The surface this binder covers, on a cyclic nucleotide-binding domain-containing protein from Alphaproteobacteria, is a largely hydrophobic patch of helices and neighbouring strands, edged with charged side chains. The binder, a helical miniprotein of 76 residues, lays its third helix across the patch, with its first helix alongside. All structures and binding effects here are computed, and none has been measured.

Target sequence: MGGYYIVEEYISWEPNTVIYKFGDQSDYAYLLEKGAVEILSENGTKVGYVNAKEVFGEQSILLETPRTVTAVAIEKSSAVKIPKETLLKEFKESSILIRAILRSTYLRLTNLNTTITKDLKNFFDKYH

Starting binder: SIKKDLKKLEEDAKELIKVAAKGDSPENKKEIIKEMKRIKRRLKKIIKKVEGKDLYQYVLLLIFLKVIEDLIKEIS

Computed backbone of the complex, before any changes:
Amino acid sequence: MGGYYIVEEYISWEPNTVIYKFGDQSDYAYLLEKGAVEILSENGTKVGYVNAKEVFGEQSILLETPRTVTAVAIEKSSAVKIPKETLLKEFKESSILIRAILRSTYLRLTNLNTTITKDLKNFFDKYH
Amino acid sequence: SIKKDLKKLEEDAKELIKVAAKGDSPENKKEIIKEMKRIKRRLKKIIKKVEGKDLYQYVLLLIFLKVIEDLIKEIS
């Protein structure tokens, strides 16, 4: 990692702004600084909630997929934009063991239903 | 220092993998949870130290914390 990121890419949203929709291209993750974001399934069902000081939109970037959920600002909000390429670069430069745990967990949450012990073992064997 | 703390976090992750490789008996699941809670505690300490200093390290640790918290809930 080449030093401190200067926070140059802020974004703000008015209440009820759709930040991204299920199926969209995954170009950014966000670190929410103020406000609140609601996470909706493809069918519009609430499946999550994002508070200030939390990251969202990272899962589809780390899995290299289109958005798997819709994100909506439910109050006036502000966030730091985290470009896809920057996040992927930082992720690839992180510890291989931490990266392995993160990727295995996201794959299970998306499509697989293996036990956590099997997932960790399979991931270690796959990336040794 | 932050570098030393990150090295300890790496060691915690290695221990979790070692424990998880023993299988999924009820007794071993308790040990897996114990190791995950140790990681969670160390992550929270490191996150407080890096906030405002290293944006991308902070973001990656927040993502890791979210994953660990979800894993603890799932296996518990």
């Amino acid at each position: 990692m080449g030093g401190y990121y200067i926070v140059e890419e802020y974004i703000s949203w008015e209440p009820n702004t759709v930040i991204y929709k299920f199926g969209d291209q995954s170009d950014y993750a966000y670190l929410l600084e103020k406000g609140a974001v609601e996470i909706l399934s493809e069918n519009g069902t609430k499946v999550g909630y994002v508070n200030a000081k939390e990251v969202f939109g990272e899962q589809s970037i780390l899995l290299e997929t289109p958005r798997t959920v819709t994100a909506v600002a439910i109050e006036k909000s502000s966030a730091v934009k985290i470009p896809k390429e920057t996040l992927l670069k930082e992720f690839k430069e992180s510890s291989i063991l931490i990266r392995a745990i993160l990727r295995s967990t996201y794959l299970r949450l998306t499509n697989l239903n293996t036990t956590i012990t099997k997932d960790l073992k399979n991931f270690f064997d796959k990336y040794h | 220092s932050i570098k030393k703390d990150l090295k300890k976090l790496e060691e915690d992750a290695k221990e979790l993998i070692k424990v998880a490789a023993k299988g999924d008996s009820p007794e071993n699941k308790k040990e897996i949870i114990k190791e995950m809670k140790r990681i969670k505690r160390r992550l929270k300490k490191i996150i407080k130290k890096v906030e405002g200093k290293d944006l991308y390290q902070y973001v990656l640790l927040l993502i890791f914390l979210k994953v660990i918290e979800d894993l603890i809930k799932e296996i518990s």

Every edit is to the binder, and each design is made from the best design so far.

## Design 1

The predicted verdict on Q57K and L60F is improved binding. On helix 3, Q57 has no lasting contact, whereas K57 forms a salt bridge with target E90. L60 rests on target E90 and F91, and the larger F60 also reaches S94, I98 and L102. Charge pairing and fuller packing could both contribute. Both edits carry forward.

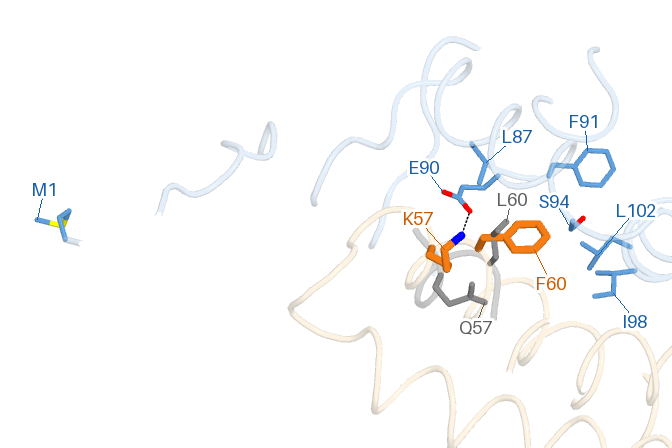
L60F and Q57K near target E90, F91, I98 and L102, with old side chains gray, new ones orange and target residues blue. Throughout, dashed lines are the polar contacts of just the one model drawn; a bond that most other predictions lack is treated as absent in the text.

## Design 2

With L9F, L55M and F60D in place, the binder is predicted to fall far short of the best design so far. No reliable pose emerges, so the new contacts are unknown. Aspartate at 60 would plausibly be costly, putting negative charge among hydrophobic residues and beside target E90.

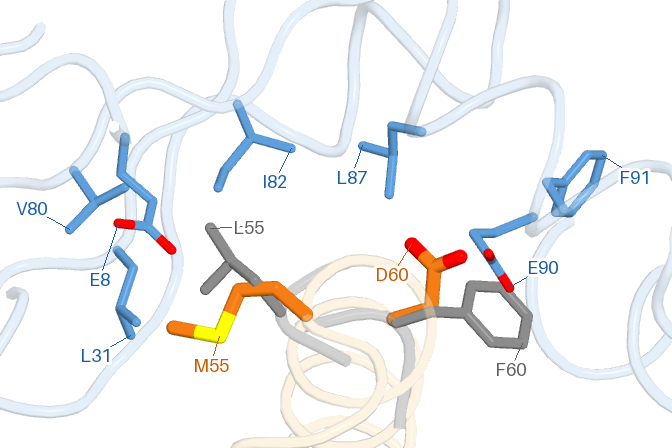
F60D and L55M laid onto the earlier design's pose, near target E8, E90 and F91.

## Design 3

The K14Q and V67R changes are roughly neutral for predicted binding. Q14 keeps the lysine's contact with target L97. R67 retains valine's packing against target L102, T105 and Y106, perhaps through its long aliphatic stem, and adds a hydrogen bond to T105. Neither edit is kept.

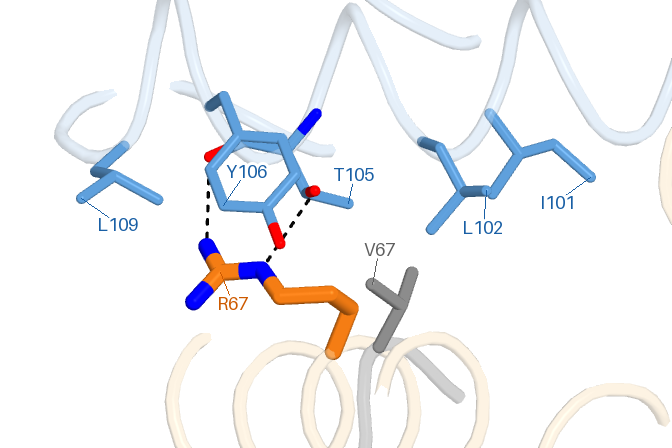
V67R beside target L102, T105 and Y106.

## Design 4

Once K14V, V59W and V67I are introduced, the binder is expected to hold the target far more loosely, and its placement becomes uncertain. V59 normally nestles against target L31, V55 and I82. Tryptophan may be too bulky there, though the other edits could share the blame.

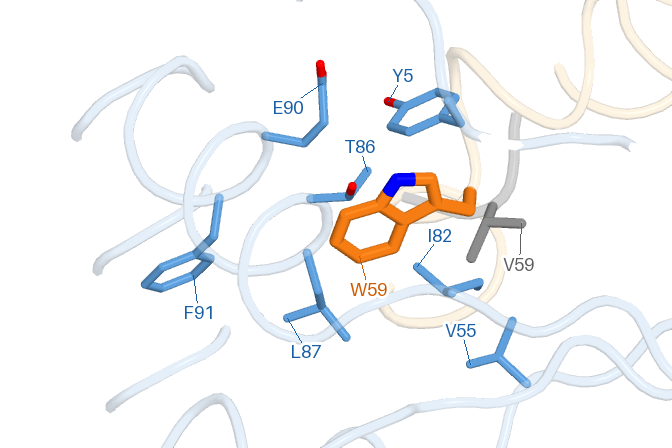
V59W near target V55, I82 and L87.

## Design 5

If K3P, A13L and L55R go ahead, the best design so far is outperformed by a wide predicted margin. On helix 1, A13 only grazes the target, while L13 packs against its hydrophobic L97 and I98. R55 replaces leucine's packing on target E8 with salt bridges to E8 and E33. Position 3 makes no steady contact either way. The credit cannot be divided here, and all three edits carry forward.

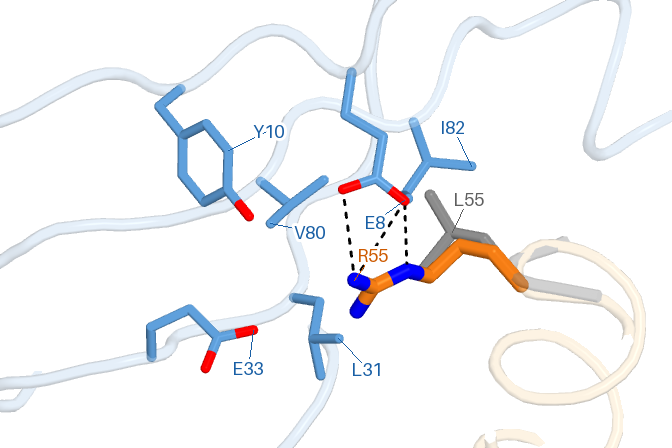
L55R among target E8, Y10, L31 and E33.

## Design 6

The L16I, A21F and I32N variant is predicted to bind far less strongly than the best design so far. Position 16 loses its contact with target L120, 21 with F124, and 32 its faint touch on T117. Reshaping helix 1 may unseat it from this hydrophobic edge.

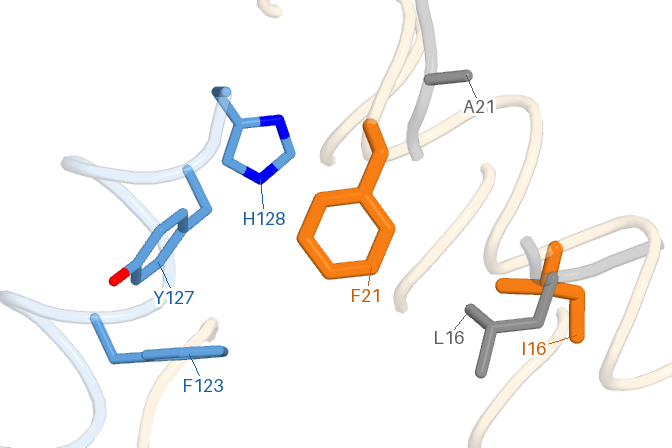
A21F and L16I near target F123, Y127 and H128, with the old binder laid onto the new pose.

## Design 7

For R55L, K57Q and F60L, the computed verdict is greatly reduced binding. These reversions remove the salt bridges from 55 to target E8 and E33 and from 57 to target E90. Leucine at 60 also falls short of target S94, I98 and L102.

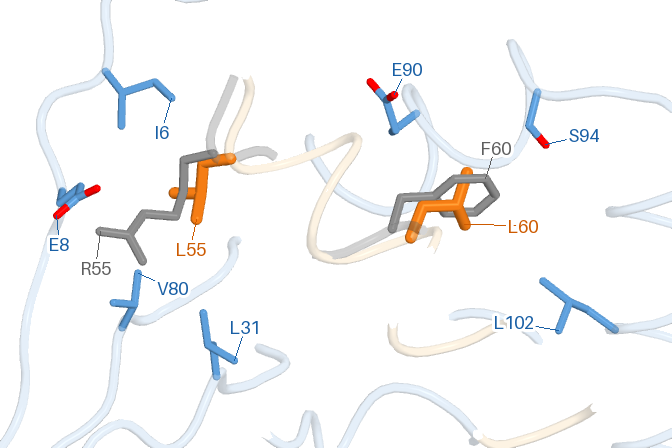
F60L and R55L near target E8, E90 and L102.

## Design 8

Carrying F60V and E74I, the binder badly underperforms the best design so far in the prediction. V60 reaches only target E90 and F91, and I74 cannot form glutamate's salt bridge with target R108. Either loss could matter.

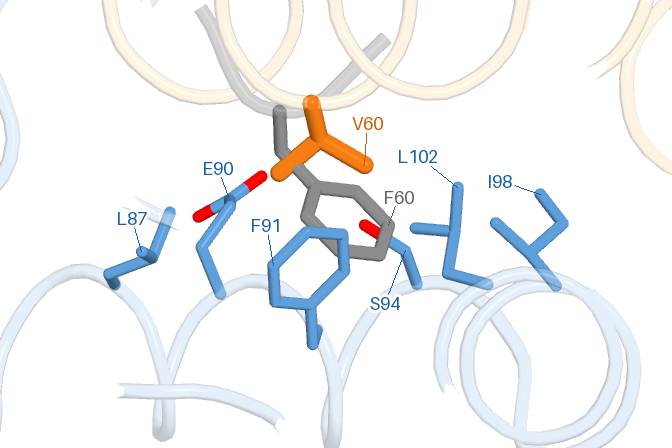
F60V facing target E90, F91, I98 and L102.

## Design 9

Together, R55L and F60L hurt predicted binding. Again the salt bridges at 55 go, and position 60 loses its wider packing. The drop is milder than in design 7, which differs only by K57Q, suggesting that the lysine's pairing with target E90 is useful.

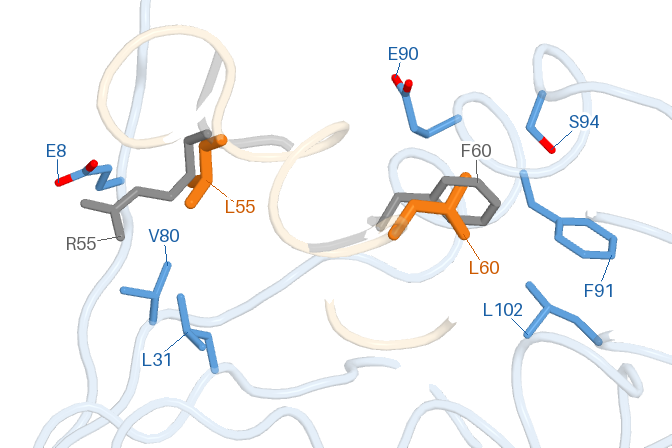
F60L and R55L near target E8, F91 and L102.

## Design 10

After F60M, I63V and L71W, the modelled binder grips the target much more loosely. Methionine misses the ring's contacts with target S94, I98 and L102, and the shorter V63 loses target L87. W71 adds packing on target I101 and L120 and a hydrogen bond to T105, but these extra contacts do not rescue the combination.

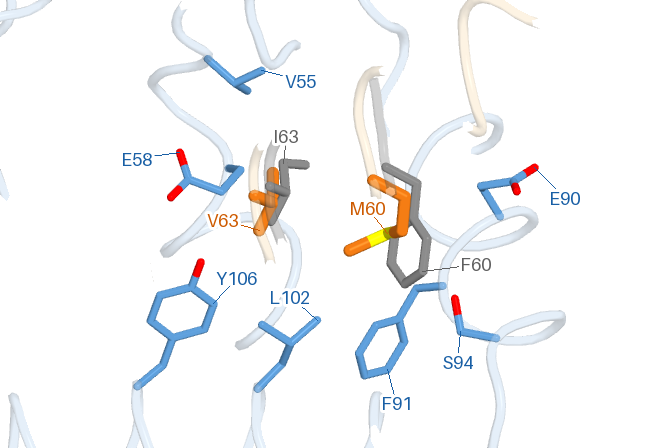
F60M and I63V near target V55, F91 and L102.

## Design 11

If I17V, D70I and L71I are applied, the best design so far is predicted to be surpassed. V17 keeps target F124 and trades L120 and F123 for L97. I70 brushes target T105 and L109, a setting that may suit it better than charged aspartate, while position 71 stays on target I116.

Elsewhere, binder K66 regains its salt bridge with target E58 and its hydrogen bond to the backbone of target V55, while binder R55 now sits only loosely against the target. No single cause stands out, and all three edits carry forward.

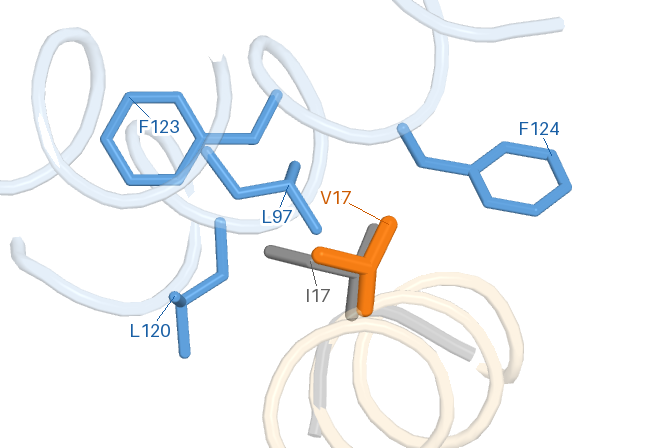
I17V near target L97, L120, F123 and F124.

## Design 12

The D24Y, I63M and F64M variant is expected to bind much less strongly than the best design so far. Y24, in a loop, finds no steady partner. M63 exchanges target Y106 for target L62, and M64 loses target I101. Flexible methionines may fill this hydrophobic centre less snugly than the residues they replace.

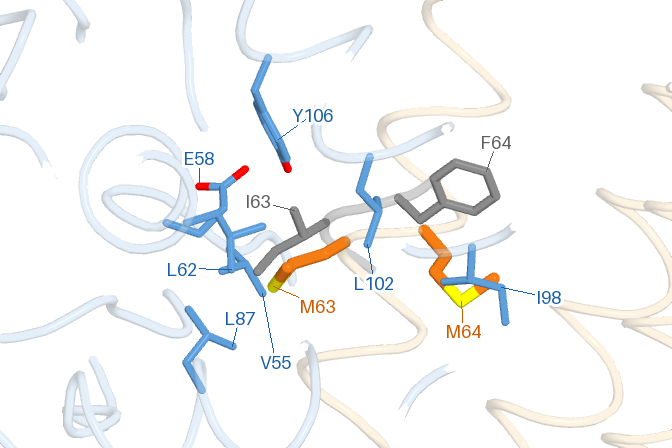
I63M and F64M among target V55, I98, L102 and Y106.

## Design 13

The verdict on I32M, R55L and I75A is essentially unchanged predicted binding. Positions 32 and 75 have no steady target contact before or after, and L55 packs on target E8 where arginine only skims the surface. Arginine therefore looks dispensable in this background, which hints that F60L drove the loss in design 9. The edits are set aside.

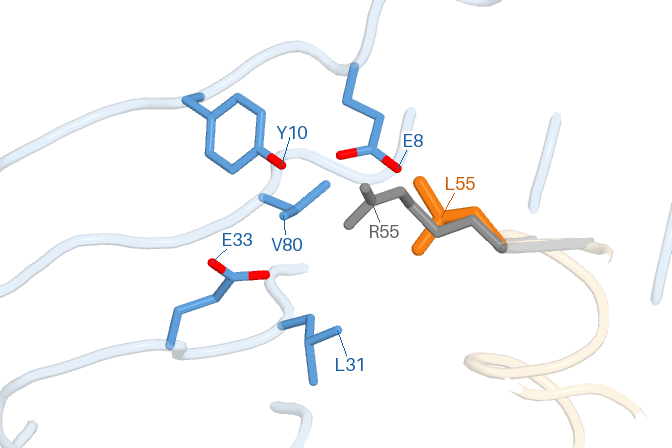
R55L beside target E8, Y10 and E33.

## Design 14

With K18L, R55Q and Y56E in place, the binder roughly matches the best design so far in predicted binding. L18 settles onto target F124, which lysine only grazes, and Q55 remains loosely engaged. E56 gives up target I82 and brings like charge close to target E90. Gains and losses may cancel, and nothing is kept.

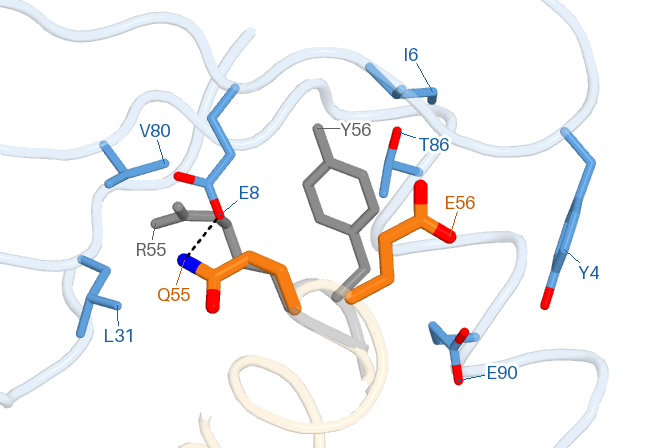
Y56E and R55Q near target E8, T86 and E90.

## Design 15

The V59L and K66M changes severely hurt predicted binding. L59 keeps target L31 and I82 but loses target V55. Uncharged M66 can make neither the salt bridge to target E58 nor the hydrogen bond to the V55 backbone. Binder L62 also slips off target V55, suggesting that this whole stretch of helix 3 sits less well.

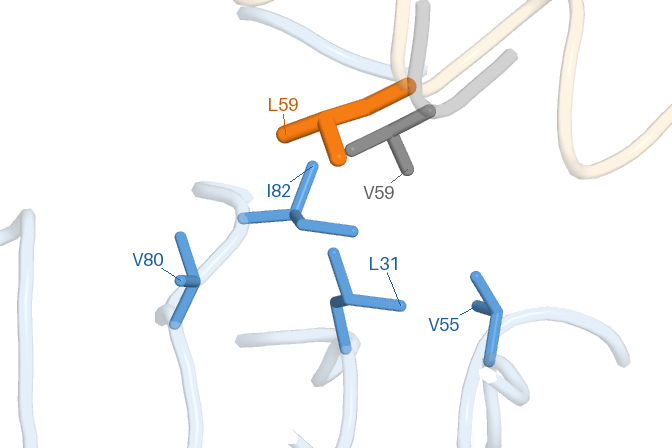
V59L against target L31, V55 and I82.

## Design 16

Once Y56M, Y58D and F60R are made, the binder is predicted to bind far more loosely. M56 broadens its packing, while D58 loses a light touch on target L31. R60 hydrogen-bonds to the backbone of target E90 and keeps F91 but abandons S94, I98 and L102, probably a poor trade for the aromatic ring.

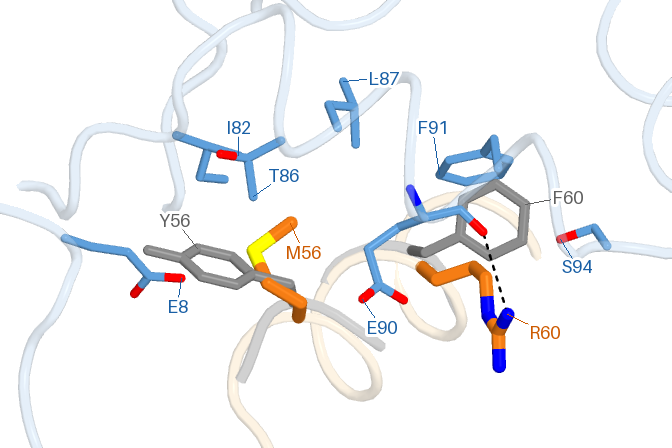
F60R and Y56M near target I82, E90 and F91.

## Design 17

If I32A, L62A and I63V go ahead, the best design so far remains much the stronger predicted binder. Position 32 stays off the target. Binder A62 no longer reaches target V55, and V63 again loses target L87. Trimming these neighbours likely leaves the interface underpacked.

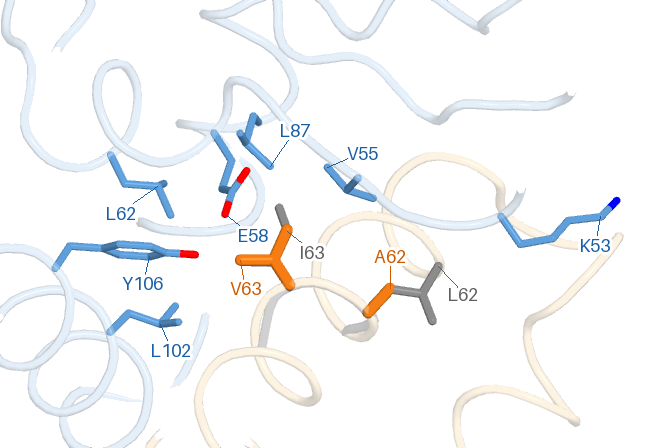
I63V and L62A near target V55, E58 and L87.

## Design 18

The V17F, R55Y and F64P variant binds far less strongly in the prediction than the best design so far, with no trustworthy pose. Proline is the likeliest culprit: it tends to break helices, and it removes the ring that rests on target I98, I101 and L102.

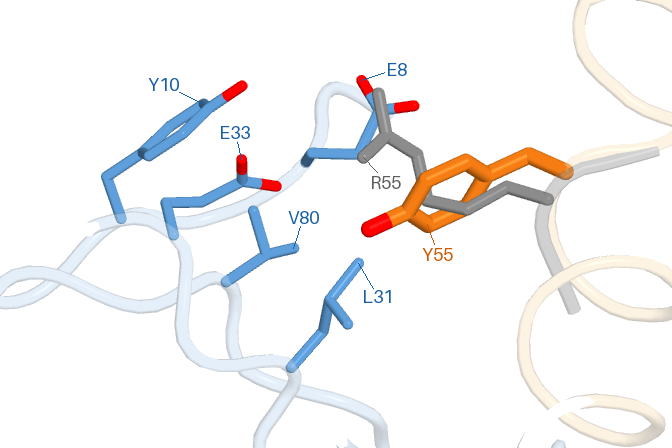
R55Y near target E8, Y10 and E33.

## Design 19

The predicted verdict on L13I, K18Y and F60L is reduced binding. I13 keeps target L97 and I98, and Y18 gains packing on target F124. L60 once more loses target S94, I98 and L102, the most evident explanation.

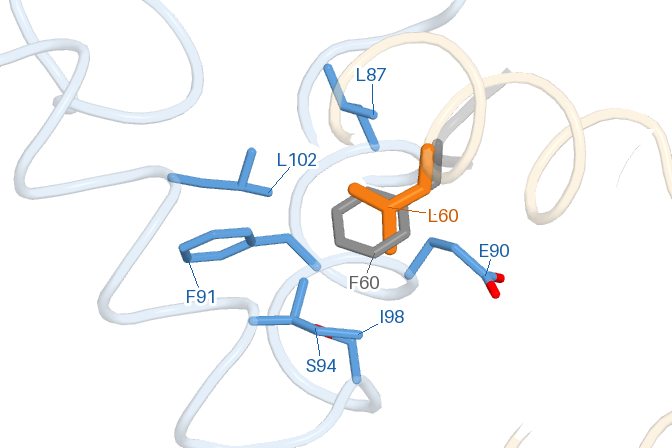
F60L facing target F91, S94, I98 and L102.

## What this target wants

The best design overall is design 11, combining K3P, A13L, I17V, L55R, Q57K, L60F, D70I and L71I. Its modelled interface is confident, and its predicted binding is far better than the starting binder's.

Final binder: SIPKDLKKLEEDLKELVKVAAKGDSPENKKEIIKEMKRIKRRLKKIIKKVEGKDRYKYVFLLIFLKVIEIIIKEIS

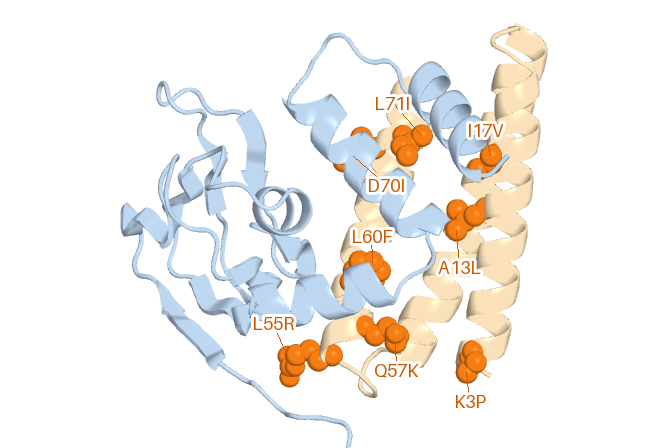
The final complex, with the target pale blue, the binder pale orange and side chains that differ from the start as orange spheres.

The predictions favor a closely fitted hydrophobic face on helix 3. The most consistent preference is phenylalanine at 60, spanning target F91, I98 and L102: every design replacing it fares worse, though always alongside other edits. Around it, the favored binder residues are a compact V59, a full-sized L62 and I63, and an aromatic F64. Helix 1 adds hydrophobic contact through L13 and V17, against target L97, I98 and F124.

At the edges, the predictions favor complementary charges: binder K57 for target E90, K66 for target E58 and, less certainly, E74 for target R108. Binder positions 55 and 67 appear more tolerant. The edits to avoid, judging from these combinations, are charged or smaller residues at 60, extra bulk at 59, trimming at 62 and 63, loss of the lysines at 57 and 66, and proline in the middle of helix 3.